The target, an anti-sigma factor antagonist, offers the binder a largely helical surface: a patch of hydrophobic side chains bordered by acidic and basic ones. An 82-residue minibinder covers it with two helices.

Target: MTFTVTHARLDGGRARLRLAGELDLSTAPELTAAIDRLAAEGHRELLLDLTELTFCDSTGIAAFVRGDNLTAAAGGWLRITGATGRVARVLEMTGLADVLCYEADRADPATPAAS

Starting binder: SRAAELFHLLGLFIYIVFNQLERDARQGDVAEAVRRAKRMARRGRRRYRRELGDEYAEVVERIFDEILRGVDRTGRELAAAQ

Folding the sequences together gives this model.
Amino acid sequence: MTFTVTHARLDGGRARLRLAGELDLSTAPELTAAIDRLAAEGHRELLLDLTELTFCDSTGIAAFVRGDNLTAAAGGWLRITGATGRVARVLEMTGLADVLCYEADRADPATPAAS
Amino acid sequence: SRAAELFHLLGLFIYIVFNQLERDARQGDVAEAVRRAKRMARRGRRRYRRELGDEYAEVVERIFDEILRGVDRTGRELAAAQ
């Protein structure tokens, strides 16, 4: 299974990253590189869309934690959305779902509630 | 095995609880950060009890008792450093 990460800019210098495929030891560097590039471009607020992510292990979790620490240090944030199945269970069991999940009904304007 | 995978994830959970505690304490009220970390830990305990079942109930309870004690200790240390 291949892994891809693509991004789109959002209002206010925010960015949405769409992850697809399997996030593991061999593919996590692609995610960290994408996060590093967006941070270097001045994006401090990142929304990771996990809708098409089909696998995530401890290496993938570490990459999310690293991105969260990086964005928080810059005064921003990193949030996740759209996880299902096994990926959602991993996020729940590690506690990242409680820390990083983006809630559609929050007053945060980063992502439209319907998307 | 499934149990081995869940205990591996528990290690990451512990790291995340204390990472969040330290970040929250630096940016706000240490007592509030401790309360938040304890809520995380209590939710985690429910999840691991559910997923590991009665076979591992005693060890899960012991681990989470240590996590909660660790949160209190770390909170005291962070408050003293401020």

All structures here are computed, and every effect on binding is a prediction from the modelled interface, not a measurement. Each step mutates the parent sequence, meaning the best design so far.

The binder's R50, in helix 2, forms a salt bridge with the target's E92. Would R50Q improve predicted binding?

Result: No, it's a lateral move. Q50 makes no steady target contact, so this bridge seems dispensable, perhaps because the binder's R47 also pairs with E92.

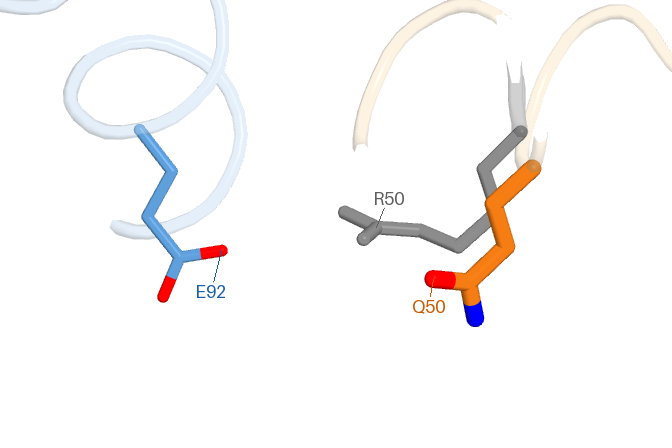
R50Q beside the target's E92, with the old side chain in gray, the new one in orange and target residues in blue. The close-ups each come from a single predicted structure, whose polar contacts are dashed; only those that persist from model to model count as bonds in the text.

In binder helix 1, E5 pairs with the target's R86, while R23 pairs with D68 and hydrogen-bonds to N69. Is E5Y+R23D predicted to damage binding?

Result: It is; modelled binding suffers. Y5 only grazes V90, and D23 puts a negative charge near D68. Lost salt bridges and repulsion are plausible causes, but the two mutations' effects can't be separated.

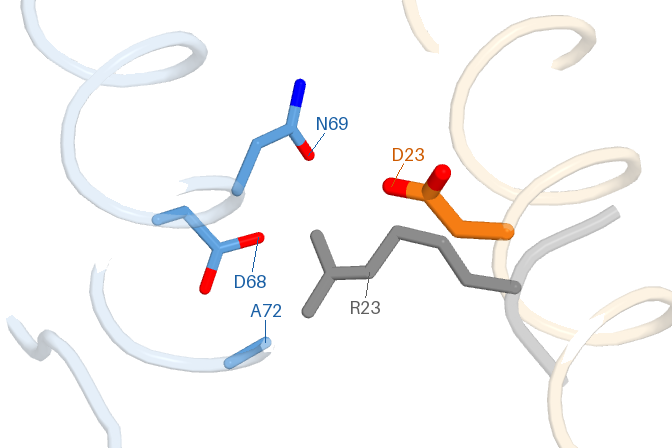
R23D with the target's D68, N69 and A72.

The binder's I16, in helix 1, rests against the target's V65, T94 and L96. Should we expect I16L to bind less or more tightly than the parent sequence?

Result: Far less tightly, the prediction says. L16 keeps L96 but trades V65 and T94 for G95 and V99. Leucine is the same size as isoleucine but branches farther from the backbone, so shape is the likely problem.

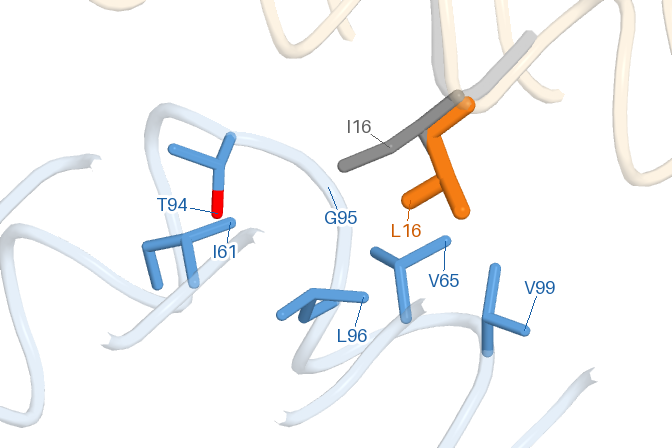
I16L among the target's V65, T94, G95, L96 and V99.

The binder's E5 pairs with the target's R86, and Y48, in helix 2, lies against M93 and hydrogen-bonds to its backbone. Would E5Q+Y48H give a better predicted binder?

Result: No, a setback. H48 keeps both interactions, but Q5 has no steady partner, and the binder's R47 no longer leans on M93. Either mutation could be responsible.

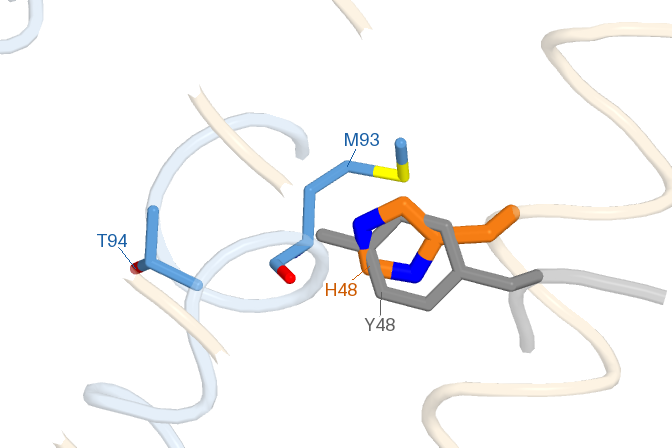
Y48H with the target's M93 and T94.

The binder's Q27, in helix 1, just brushes the target's A72, and V34, in helix 2, has no steady target contact. Does Q27A+V34A hurt binding in the model?

Result: It doesn't; predicted binding improves, and both mutations join the parent sequence. Neither alanine holds a contact with the target, so contacts don't explain the gain. Alanine favors helices and might steady the fold, but neither mutation can be credited alone.

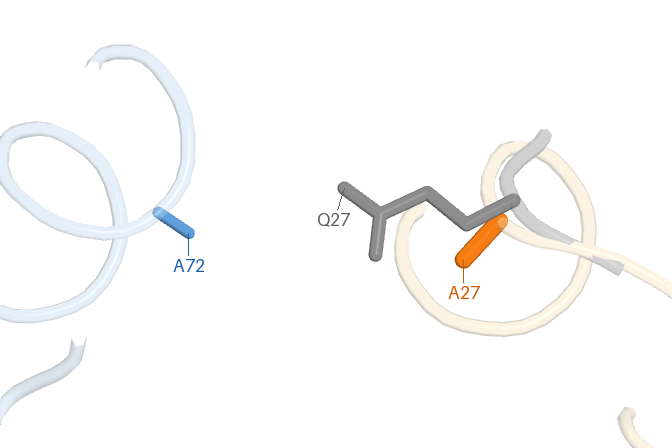
Q27A near the target's A72.

In helix 2, the binder's R47 lies along the target's E92 and M93, hydrogen-bonds to the E92 backbone and pairs with D98. Is R47N predicted to bind less or more tightly?

Result: About equally, so the parent sequence stays. N47 retains only the M93 contact. The binder's M40 and R43 now settle against D98, which may offset the loss.

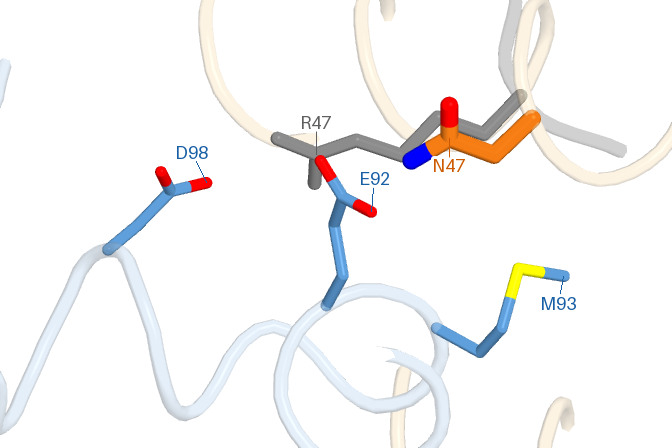
R47N with the target's E92, M93 and D98.

The binder's L12, in helix 1, sits against the target's S58 and T94. Would L12A be a predicted upgrade?

Result: No, it's a sideways change. A12 hardly reaches T94, and the binder's E51 loses a salt bridge with the target's R89. Leucine's bulk apparently adds little here.

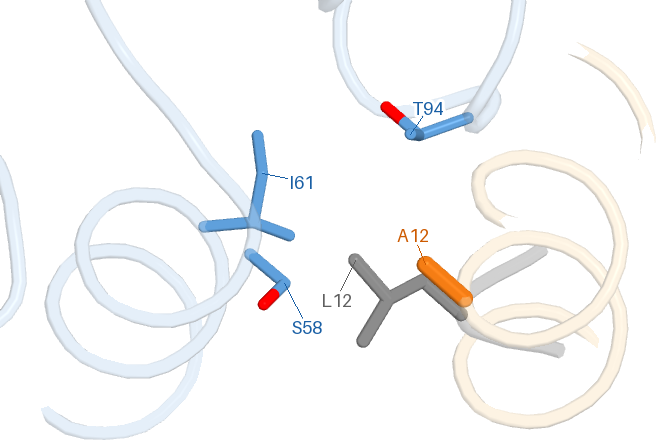
L12A with the target's S58, I61 and T94.

In the parent sequence, which now carries Q27A+V34A, I16 still touches the target's V65, T94 and L96. Does I16L damage predicted binding in this background?

Result: It does, and heavily. L16 contacts G95 and L96, again giving up V65 and T94. The repeat strengthens the inference that leucine's shape fits this spot poorly.

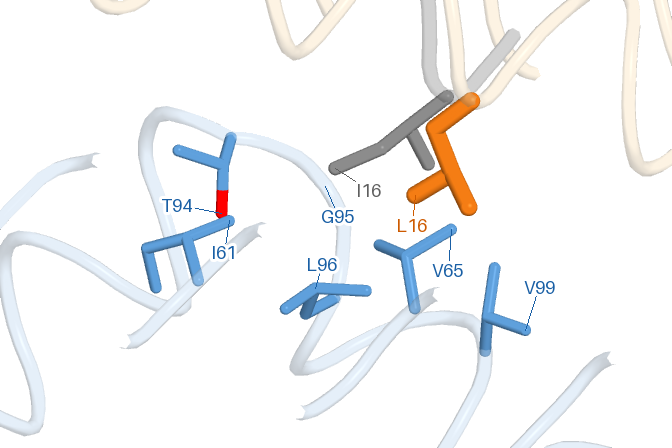
I16L with the target's V65, T94, G95 and L96.

The binder's R23 pairs with the target's D68, hydrogen-bonds to N69 and touches A72, while M40, in helix 2, covers G95 and V99. Does the model have R23H+M40T binding less or more tightly?

Result: Less tightly. H23 keeps only A72, T40 merely skims D98, and the binder's E5 loses its bridge to R86. Both new side chains are shorter and probably can't reach their old partners, though either loss might dominate.

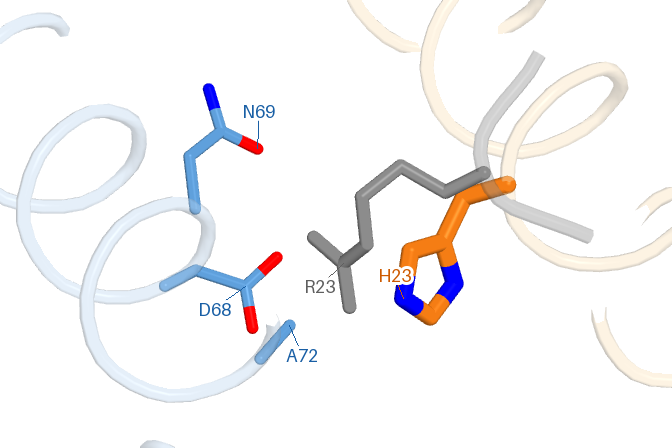
R23H with the target's D68, N69 and A72.

Back at the binder's R47, the partners are the target's E92, M93 and D98. Would switching to R47Y improve predicted binding?

Result: No, a large setback. Y47 touches E92 and M93 and hydrogen-bonds to E92, but the D98 bridge is gone. Elsewhere, the binder's L12 moves from T94 to A62, Y15 gains a hydrogen bond to N69, and E5 and E51 lose their salt bridges. Since asparagine was tolerated, lost charge is an unlikely explanation; the bulky ring may instead shift how the binder sits.

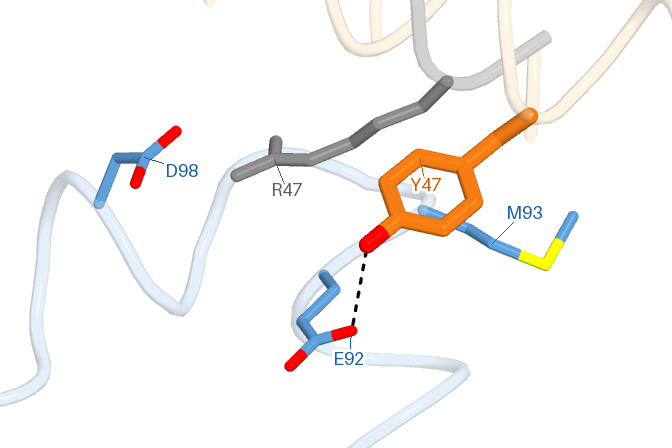
R47Y with the target's E92, M93 and D98.

In helix 1, the binder's R2 lies near the target's like-charged R89, and Y15 lightly touches V65. Is R2E+Y15V expected to harm binding?

Result: It isn't; predicted binding holds steady, and the parent sequence is unchanged. E2 forms a salt bridge with R89, V15 has no steady contact, and the binder's L6 picks up M93. The mutations may cancel, or each may matter little.

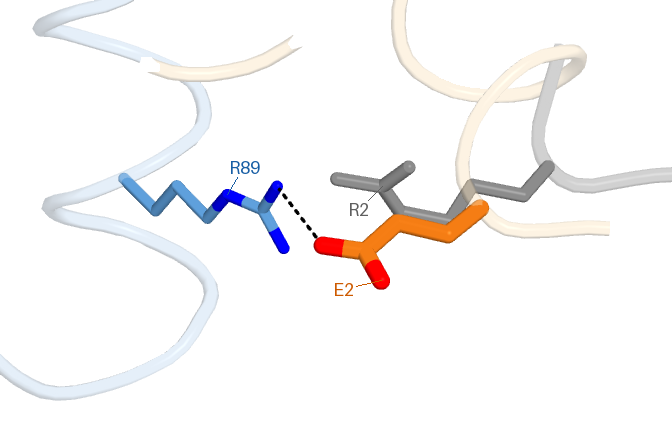
R2E beside the target's R89.

The binder's I16 nestles against the target's V65, T94 and L96. Is I16V predicted to bind less or more tightly than the parent sequence?

Result: More tightly, and V16 is carried forward. It keeps only L96, and the binder's M40 loses G95, so added contact isn't the explanation. Valine, like isoleucine and unlike leucine, branches right next to the backbone, and a smaller version of that shape may fit more comfortably.

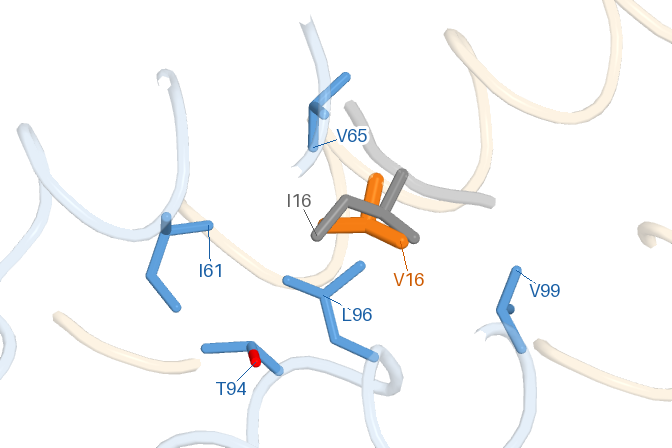
I16V among the target's V65, T94 and L96.

The binder's Q20, in helix 1, makes only glancing contact with the target's D68 and V99. Would Q20R give us a better predicted binder?

Result: Yes, an improvement, and it enters the parent sequence. R20 forms a salt bridge with D68 and lies against V99. Arginine probably suits this border because it combines a long, greasy stem with a polar, charged tip.

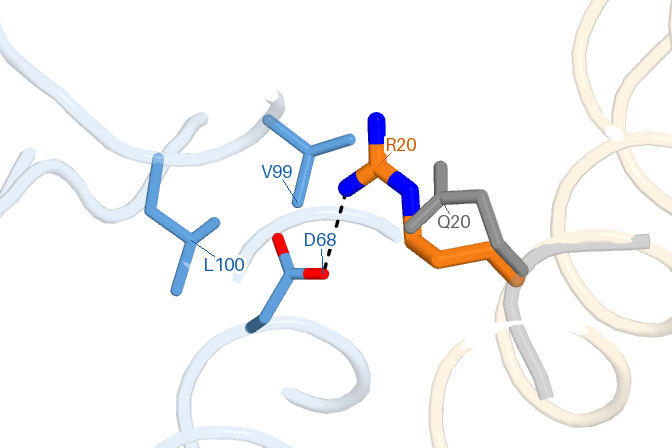
Q20R with the target's D68, V99 and L100.

The binder's E5 still forms its salt bridge with the target's R86. Does E5W weaken modelled binding?

Result: It doesn't; predicted binding is stable, and E5 stays. W5 lies against R86 and R89. Aromatic rings often pack well with arginine, which may make up for the lost bridge.

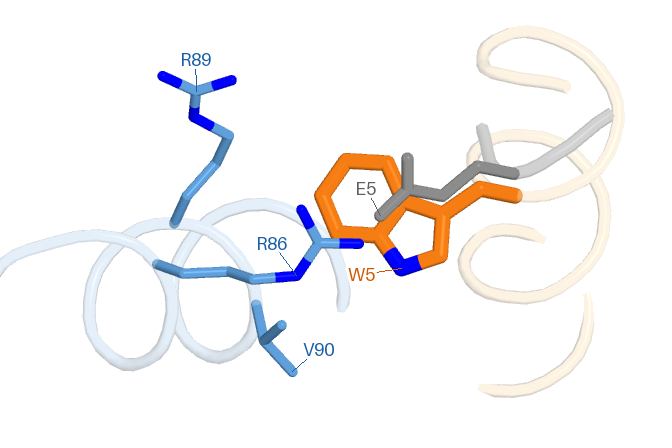
E5W with the target's R86, R89 and V90.

The binder's R20 pairs with the target's D68 and touches V99. Should R20Y bind less or more tightly, going by the prediction?

Result: About as tightly, so R20 remains. Y20 hydrogen-bonds to D68 and rests on both D68 and V99. The binder's R23 gains a hydrogen bond to N69, while M40 loses V99. Reaching both partners seems to matter more than carrying a charge.

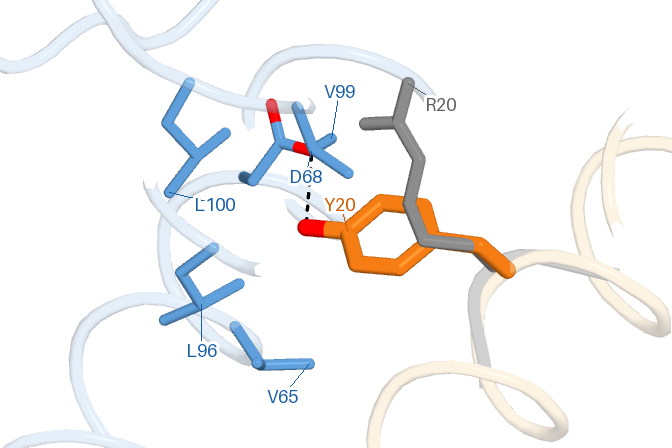
R20Y with the target's D68, V99 and nearby residues.

The binder's L12 contacts the target's S58 and T94. Would L12H improve on the parent sequence in predicted binding?

Result: No, a setback. H12 keeps both contacts and adds I61, while the binder's L9 gains T94 and R2 is no longer close to R89. Those changes don't explain the drop. Because alanine was tolerated, the cost may come from partly burying a polar ring.

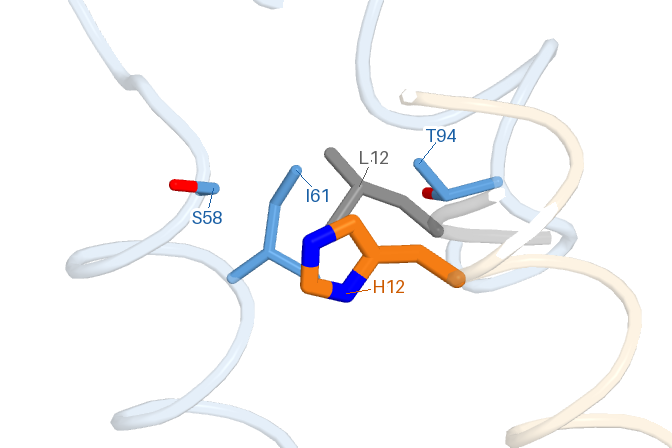
L12H with the target's S58, I61 and T94.

The best design overall carries I16V+Q20R+Q27A+V34A. It is predicted to bind far better than the start, with a confidently modelled interface.

Final binder: SRAAELFHLLGLFIYVVFNRLERDARAGDVAEAARRAKRMARRGRRRYRRELGDEYAEVVERIFDEILRGVDRTGRELAAAQ

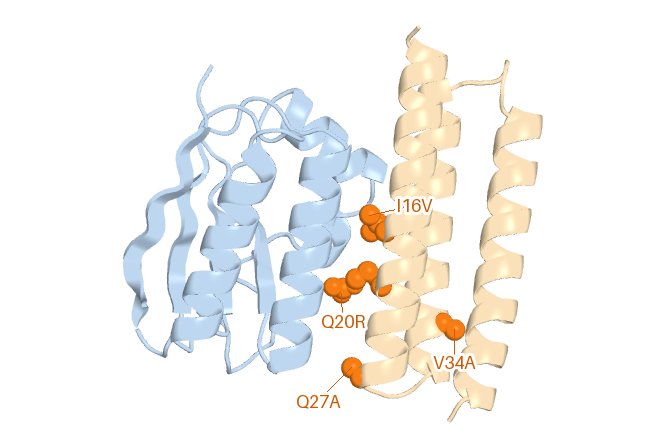
The final complex, with the target in pale blue, the binder in pale orange and side chains that differ from the start as orange spheres.

So what does this target want? The predictions favor a nonpolar face on binder helix 1, with L9, L12, F13, Y15 and V16 covering the target's V65, V90 and M93 through L96. Position 16 is sensitive to shape: valine does best, isoleucine next and leucine far worse. Position 12 accepts leucine or alanine, but not histidine. Position 20 favors a long side chain with a polar tip, arginine or tyrosine, that reaches both D68 and V99.

Around that core, the models support keeping the binder's R23 against D68, M40 against V99 and Y48 against M93, though each was changed only alongside another mutation. The alanines at 27 and 34 are likewise supported as a pair. The charged rim is more forgiving: R50Q, R47N and E5W each give up a salt bridge without a clear predicted cost. Avoid tyrosine at 47, and be wary of placing an acidic side chain next to the target's D68.